# Mutating an antibody Fv against a YubB ferredoxin-like domain protein

The target is a YubB ferredoxin-like domain-containing protein, or possibly a single domain of it. The site is made largely of loops, with help from nearby helices and strands, and it mixes aromatic and charged side chains.

Target sequence: MPNWCCGDLKIRGHIDDVKKFLDESIYQGGSITKNGDELELDNVSGHINGTRRCFIDSEYTECFYEDDNHQIIVVIPTEHAWGPYLQEFQVLSREFNVDFRFYGFERGGKFNCEFEILKGELTLNRIIGFNDYDWECPHPLMGG

Starting Fv: VH: QVQLQESGPGLVKPSETLSLTCTVSGFSVSDYELHWVRQAPGKGLEWLGVIFFNGITEYNTPFTSRLTISVDTSKNQFSLKLSSVTAADTAVYYCARAENNALDHWGQGTLVTVSS VL: EIVLTQSPDFQSVTPKEKVTITCRASQSVLRFLHWYQQKPDQSPKLLIKHATELESGIPSRFSGSGSGTDFTLTINSLEAEDAATYYCQQTFKLPDTFGQGTKLEIK

The two are predicted to dock like this:
């Protein structure tokens, strides 16, 4: 059994790009409906296609939007076997023209991880050991 | 030194359950996606299903009601059970592991014949 | 389900020639497409992963190209030992699927 790295995956981009990513990349579906400048995600579950290590383990998703440029941020709780595999997220980010941001907690290995990918470019990649945890971390044992 | 080896009965009667075990060495079954693929005589490759790291299984559509894939970490083995077999299930069965989606190592394959 | 259609189904080829095999997906699989070689009475062998990445130990005469829906496996300067059946496989969306195969024979 893997050690699970758990955290919120934030997906940012033009609402049409983000919707296309979600429609094509989430395996078991649920429904994703565009309503003006908002997306509604209902019963979204499964894994993210192409990653095979990233599973959606949540009954909660949140969307935040910006009217001026039709930008949206979708927040989906995820779990990643042995942490996220960034090369696959870089492929998805480039192909769908979306950004990714993630902060996760891996209890078994006692590390947190953080990454940012902007339109396919890895701009942040940190493994954060126990001695370097941000004290603002809500629960250091979250994960795995 | 990565090796996978299929084992099980080579002959199975119609309506019974086909049961195969893949014994692996050089890696732990808990560390990889594990797949079953089959090939009927003279035909192409047919993907059967996978067991993921978290124990979730996914099966090809025609097999969702008949196929079970499971893992035994204590024996470093994973297995396939296909219920209610017919002559159409006669094939060479391969176990394989995936690394980043690609099936990088395969077993030698074992022929299973479904015949009265 | 994503259907992969290979072309040609069969090709008789002369050693030293360049051979191309195509794989067309019914919808985009991005770069999650892999190529396998299967010689008679043997297990499949991974050649190319993620459309273009040559697997360790595979001769450099093999190469892969493409993304999205159209992919090509190329064998530059065919060797007699390359007589085999070649399969593409997509792993973007479950169920994983294989193409129908392309059989190469040596003249």
């Amino acid at each position: 059994m893997p050690n699970w790295c758990c955290g919120d995956l934030k997906i940012r981009g033009h609402i049409d790009d983000v919707k296309k990513f979600l429609d094509e990349s989430i395996y078991q579906g649920g429904s994703i409906t565009k309503n003006g400048d908002e997306l509604e995600l209902d019963n979204v579950s499964g894994h993210i296609n192409g990653t095979r290590r990233c599973f959606i383990d949540s009954e909660y998703t949140e969307c935040f939007y910006e009217d001026d440029n039709h930008q949206i941020i979708v927040v989906i709780p995820t779990e990643h076997a042995w942490g996220p595999y960034l090369q696959e997220f870089q492929v998805l980010s480039r192909e769908f023209n979306v950004d990714f941001r993630f902060y996760g907690f891996e209890r078994g290995g006692k590390f947190n991880c953080e990454f940012e990918i902007l339109k396919g470019e890895l701009t942040l990649n940190r493994i954060i050991g126990f001695n370097d945890y941000d004290w603002e971390c809500p629960h250091p044992l979250m994960g795995g | 030194q990565v090796q996978l080896q299929e084992s099980g009965p080579g002959l199975v009667k119609p309506s019974e359950t086909l049961s195969l075990t893949c014994t692996v060495s050089g890696f732990s079954v808990s560390d990889y996606e594990l797949h079953w693929v089959r090939q009927a005589p003279g035909k192409g490759l047919e993907w059967l299903g996978v067991i993921f790291f978290n124990g979730i299984t996914e099966y090809n559509t025609p097999f969702t009601s008949r196929l079970t894939i499971s893992v035994d970490t204590s024996k470093n083995q994973f297995s396939l059970k296909l219920s209610s077999v017919t002559a159409a299930d006669t094939a060479v069965y391969y176990c394989a592991r995936a690394e980043n989606n690609a099936l990088d190592h395969w077993g030698q394959g074992t022929l299973v014949t479904v015949s009265s | 389900e994503i259907v992969l259609t290979q072309s040609p189904d069969f090709q008789s080829v002369t050693p030293k020639e360049k051979v191309t095999i195509t794989c067309r997906a019914s919808q985009s699989v991005l770069r999650f497409l892999h190529w396998y070689q299967q010689k008679p009475d043997q297990s499949p062998k991974l050649l190319i992963k993620h459309a273009t990445e040559l697997e360790s130990g595979i001769p450099s005469r093999f190469s892969g190209s493409g993304s999205g829906t159209d992919f090509t496996l190329t064998i530059n300067s065919l060797e007699a030992e390359d007589a085999a059946t070649y399969y593409c496989q997509q792993t973007f969306k479950l169920p994983d699927t294989f193409g129908q195969g392309t059989k190469l024979e040596i003249k």

Every structure and outcome described here is computed, and none rests on a measurement. Numbering runs sequentially along each chain and follows no antibody scheme.

In the starting model, target Arg52 forms salt bridges with heavy Glu33 and light Asp96. CDR-H2 lies against a patch that includes target Trp4, Phe55 and Trp82, while the light chain covers the loop at target Asn49 and Gly50 and reaches the neighbouring helices. Each variant is built on the current lead and compared with it, beginning with this Fv.

## Light L30Y

Predicted affinity decreases with light L30Y. Light Leu30, in CDR-L1, rests against Glu95 on a target helix. The tyrosine variant cannot be placed reliably on the target, so its contacts are unknown, but a longer, rigid ring may fit this spot less easily. Leucine stays.

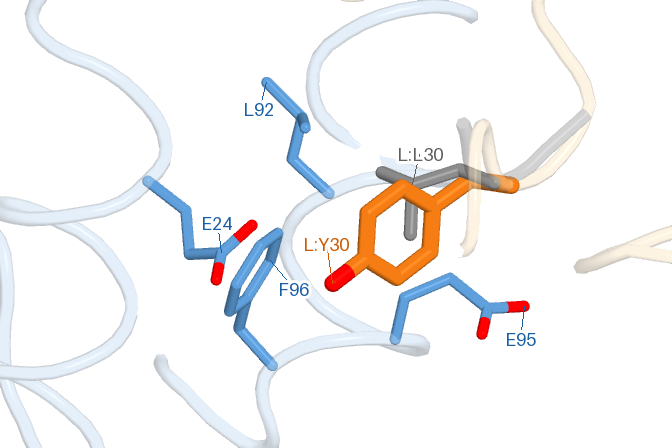
Light L30Y, with the old side chain in gray, the new one in orange, and target Glu24, Leu92, Glu95 and Phe96 in blue. Only one of the repeated predictions is pictured each time, with dashes for its possible hydrogen bonds; the text goes by what most predictions agree on, which may be fewer bonds.

## Light F92H

Light F92H is predicted to be strongly deleterious. Light Phe92, in CDR-L3, lies against target Asn49, and with histidine there the binding geometry becomes uncertain. Histidine keeps a flat ring but is smaller and more polar, which suggests that a ring alone is not enough. The mutation is dropped.

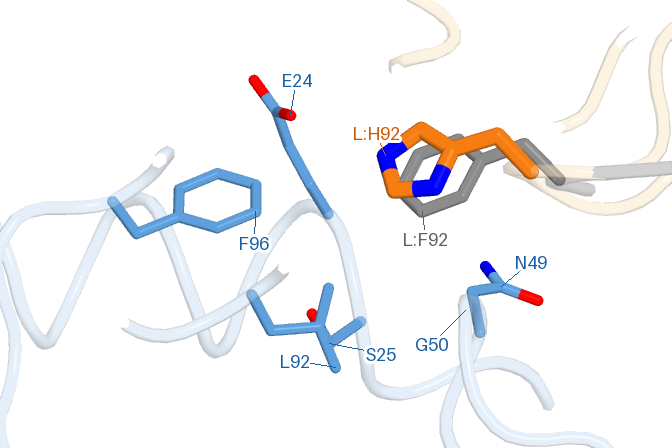
Light F92H with target Asn49, Gly50, Leu92 and Phe96.

## Light F92Q

With light F92Q, predicted affinity decreases sharply. Glutamine could in principle hydrogen-bond to target Asn49, which the phenylalanine touches, but no dependable structure emerges to support that. Giving up a broad nonpolar face for a flexible amide is the likely cost, and the current lead is unchanged.

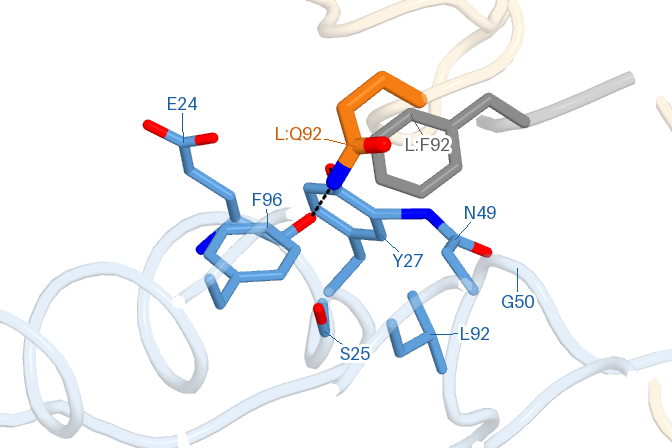
Light F92Q shown with target Ser25, Tyr27, Asn49 and Gly50.

## Heavy N54L

Heavy N54L brings a large decrease in predicted affinity. Heavy Asn54, in CDR-H2, sits against target Trp4 and Phe55. Leucine might seem a natural partner for those aromatics, yet the variant has no trustworthy pose. Asparagine often supports tight turns, so it may be shaping the loop as well as touching the target. It is retained.

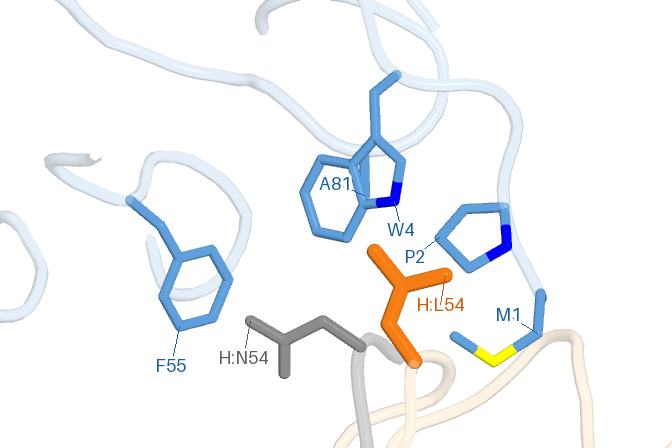
Heavy N54L laid onto the current lead's pose, with target Pro2, Trp4, Phe55 and Ala81.

## Light L94P

Light L94P is predicted to be deleterious and is not kept. Light Leu94, in CDR-L3, nestles among target Tyr27, His47 and Arg52. The proline complex is too uncertain to read. Proline has a shorter reach and restricts the backbone, and either could disturb that fit.

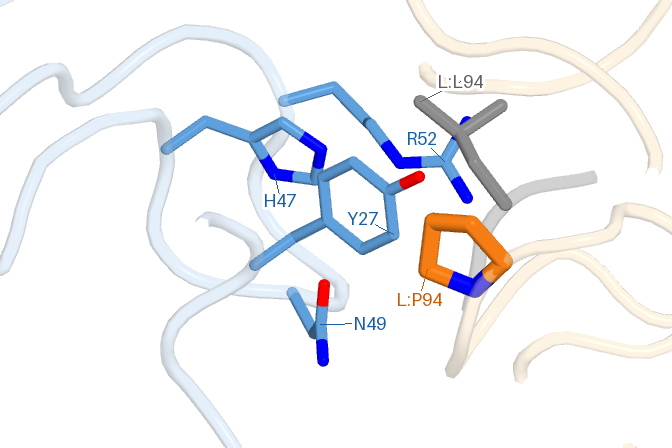
Light L94P with target Tyr27, His47, Asn49 and Arg52.

## Light F92L

Predicted affinity decreases steeply for light F92L. Leucine keeps the position hydrophobic but removes the ring that meets target Asn49, and the model settles on no clear arrangement. Taken with histidine and glutamine, this suggests that size and shape matter along with hydrophobicity. The starting Fv remains the current lead.

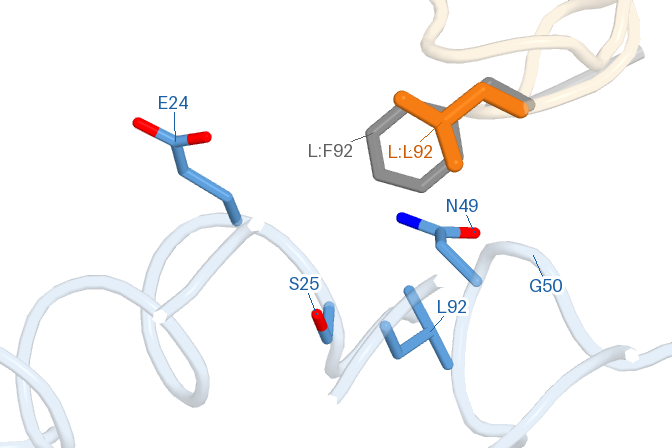
Light F92L alongside target Ser25, Asn49, Gly50 and Leu92.

## Light F32R

Light F32R is predicted to be highly deleterious. Light Phe32, in CDR-L1, covers target Gly50 and Val91. Glycine leaves its backbone exposed, which suits a flat ring, and valine offers a nonpolar surface. A flexible, charged arginine probably matches neither, although the variant yields no reliable contacts to check. It is set aside.

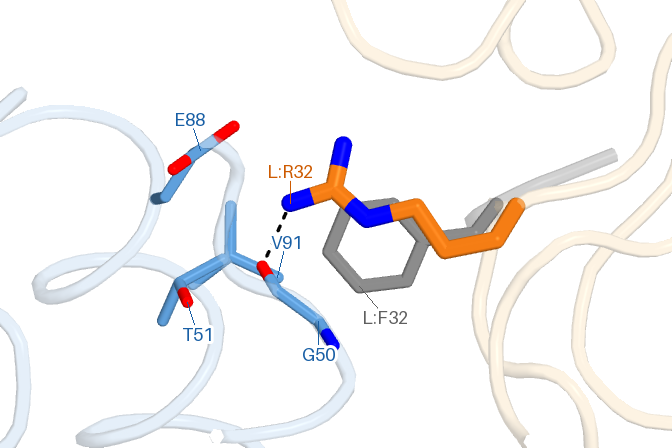
Light F32R with target Gly50, Thr51, Glu88 and Val91.

## Light F92W

Predicted affinity increases with light F92W, and this variant becomes the current lead. Where phenylalanine meets only target Asn49, tryptophan also reaches target Gly50, Leu92 and Phe96. The larger ring appears to span the gap between the target loop and the hydrophobic side chains of the adjacent helix.

The interface shifts elsewhere too. Heavy Phe52 gains contact with target His47, and target Glu88 forms a salt bridge with light Arg31 while losing its hydrogen bond to heavy Asn101. The added packing is a plausible source of the gain, though these changes may contribute.

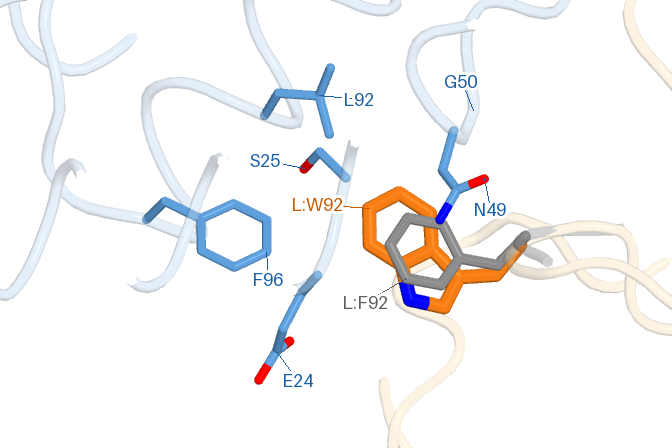
Light F92W with target Asn49, Gly50, Leu92 and Phe96.

## Light F32R on the F92W background

Made alongside light Trp92, light F32R again decreases predicted affinity greatly. In the current lead, light Phe32 touches target Gly50 and Glu88, so an arginine might be expected to find an acidic partner. No credible complex shows such a pairing. A nearby opposite charge seems a poor substitute for the ring's packing, and phenylalanine stays.

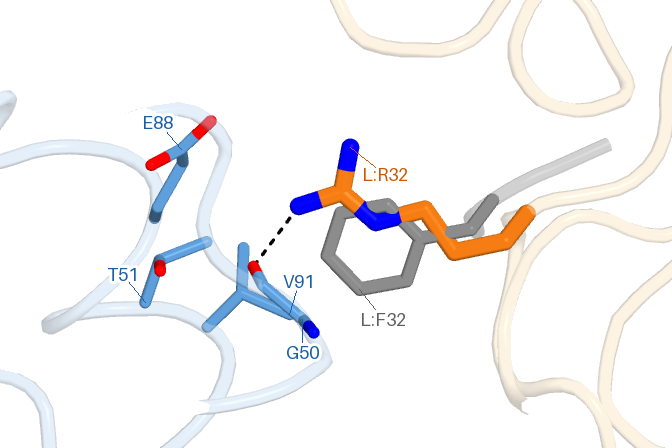
Light F32R on the F92W background, with target Gly50, Thr51, Glu88 and Val91.

## Light L94W

A large decrease in predicted affinity follows from light L94W. The space that light Leu94 occupies between target Tyr27, His47 and Arg52 may be too tight for an indole, though the variant's placement is too doubtful to show a clash. Since proline also loses, the position seems to prefer leucine's moderate size and shape. The current lead stands.

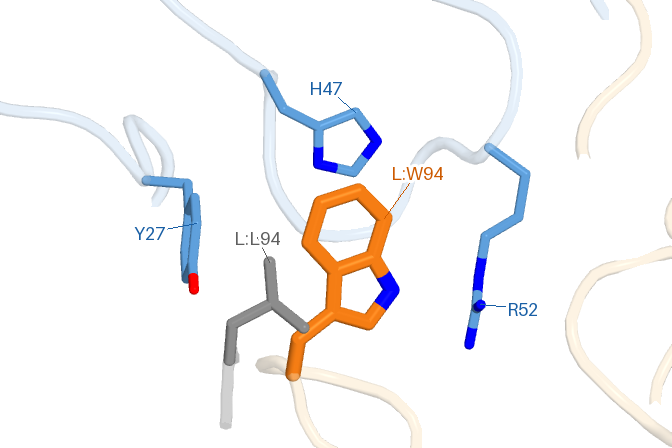
Light L94W among target Tyr27, His47 and Arg52.

## Light T91D

Light T91D is predicted to be severely deleterious and is discarded. Light Thr91, in CDR-L3, hydrogen-bonds to target Arg52 through its backbone, so that bond needs no acidic side chain. The variant's own contacts are unresolved. Because heavy Glu33 and light Asp96 already pair with the arginine, another carboxylate may crowd like charges together and be costly to strip of water.

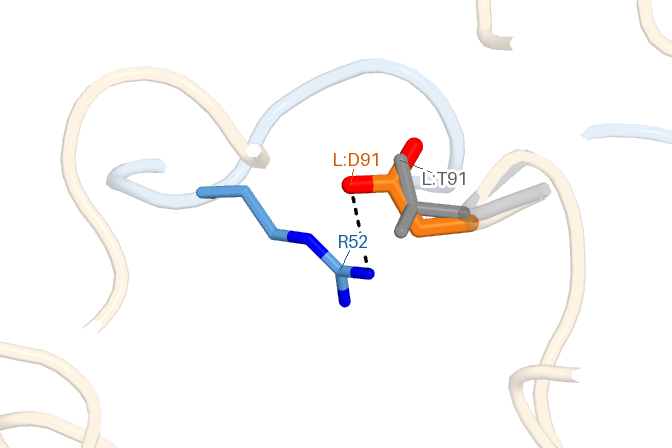
Light T91D beside target Arg52.

## Heavy N100W

For heavy N100W, predicted affinity decreases markedly. Heavy Asn100, in CDR-H3, leans on target Tyr85. Tryptophan could in theory stack with that tyrosine, but the model finds no convincing way to seat the variant. The loop may lack room for so much bulk, and asparagine is kept.

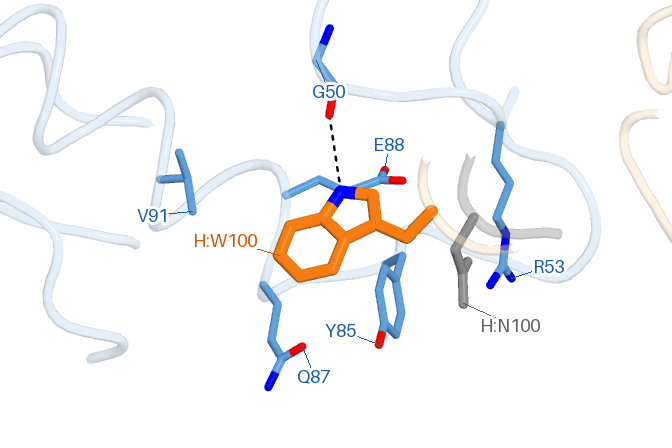
Heavy N100W with target Arg53, Tyr85, Gln87 and Glu88.

## Heavy F53L

Heavy F53L is predicted to be beneficial and joins light F92W in the current lead. Before the mutation, heavy Phe53 in CDR-H2 touches target Pro2, Trp4, Arg53, Phe55, Ala81 and Trp82. Leucine keeps only target Pro2 and Trp82, and neighbouring heavy Phe52 loses contact with target Arg52.

The contacts do not explain the gain. One possibility is that a smaller hydrophobic side chain lets the loop sit with less strain.

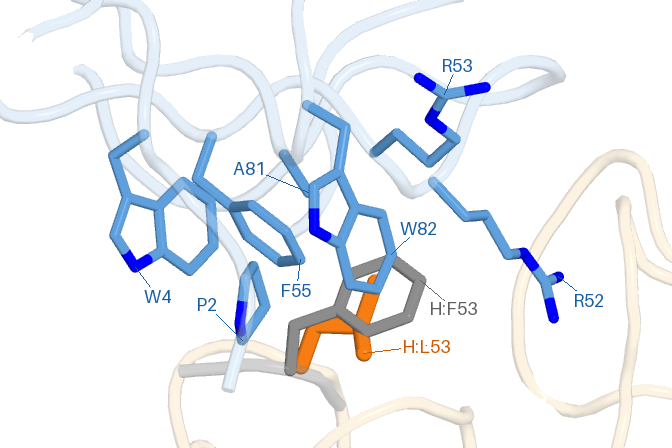
Heavy F53L with target Pro2, Trp4, Arg53, Phe55 and Trp82.

## Heavy F52L

Predicted affinity increases with heavy F52L, which is also carried forward. Heavy Phe52, in CDR-H2, lies against target His47 and Phe55, and leucine retains just the contact with Phe55.

The gains appear elsewhere. Heavy Leu53 now reaches target Arg53, light Trp92 forms a backbone-to-backbone hydrogen bond with target Gly50, and light Lys93 moves from target Glu24 to Asn49. Trimming CDR-H2 may therefore let both chains settle more snugly around the central target loop.

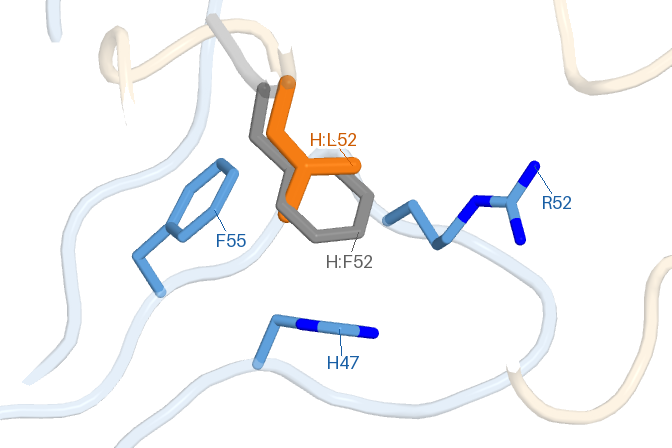
Heavy F52L with target His47, Arg52 and Phe55.

## Light W92T

Light W92T is predicted to be strongly deleterious, so tryptophan stays. In the current lead, light Trp92 presses against target Ser25, Asn49, Gly50, Leu92 and Phe96. Threonine preserves the backbone hydrogen bond to target Gly50 but loses all of that packing, and heavy Asn100 also parts from target Tyr85. Because the hydrogen bond survives, the comparison points to the ring's surface as this position's main contribution.

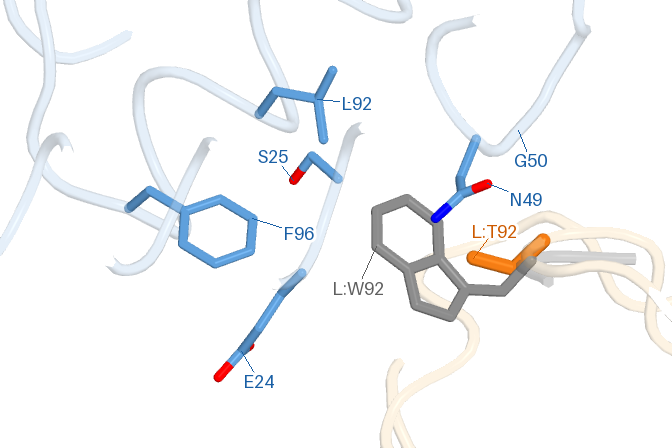
Light W92T with target Ser25, Asn49, Gly50, Leu92 and Phe96.

## Light F92W + heavy F53L + heavy F52L

The best design overall combines light F92W + heavy F53L + heavy F52L. Its predicted affinity is far higher than that of the starting Fv, and its interface is modelled with confidence.

Final Fv: VH: QVQLQESGPGLVKPSETLSLTCTVSGFSVSDYELHWVRQAPGKGLEWLGVILLNGITEYNTPFTSRLTISVDTSKNQFSLKLSSVTAADTAVYYCARAENNALDHWGQGTLVTVSS VL: EIVLTQSPDFQSVTPKEKVTITCRASQSVLRFLHWYQQKPDQSPKLLIKHATELESGIPSRFSGSGSGTDFTLTINSLEAEDAATYYCQQTWKLPDTFGQGTKLEIK

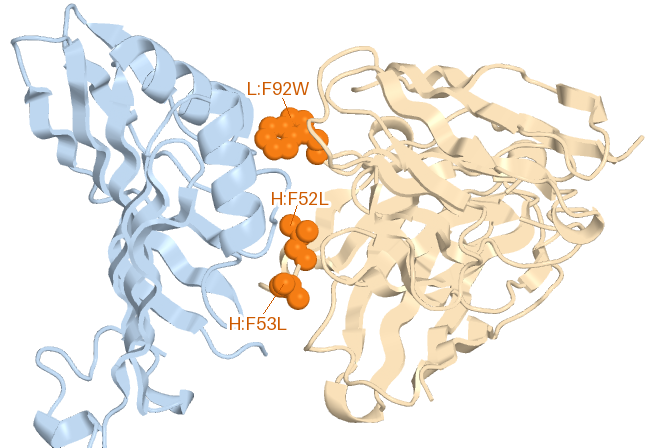
The whole final complex, with the target in pale blue, the Fv in pale orange, and the side chains of light F92W + heavy F53L + heavy F52L as orange spheres.

## What this target wants from a binder

The predictions favor a large aromatic at light position 92, where tryptophan links the loop at target Asn49 and Gly50 to target Leu92 and Phe96. At heavy positions 52 and 53, facing the patch around target Phe55 and Trp82, they favor leucine over phenylalanine. They also support keeping the ring of light Phe32, the aliphatic side chains of light Leu30 and Leu94, and the small amides of heavy Asn54 and Asn100, although the reasons are less certain because the alternatives give no reliable structures.

The main polar contacts are shared by the starting and final models. Heavy Glu33 and light Asp96 pair with target Arg52, heavy Glu58 hydrogen-bonds to target Tyr27 and Gln28, and heavy Asn101 bonds to the backbone of target Gly50. None of these antibody residues is mutated here, so their importance is inferred from structure alone.

The predictions argue against smaller or polar residues at light 92, arginine at light 32, aspartate at light 91, proline at light 94 and leucine at heavy 54. They also disfavor bulky aromatics at light 30, light 94 and heavy 100. Among the positions tried, a larger ring is predicted to help only at light 92, where it has a hydrophobic surface within reach.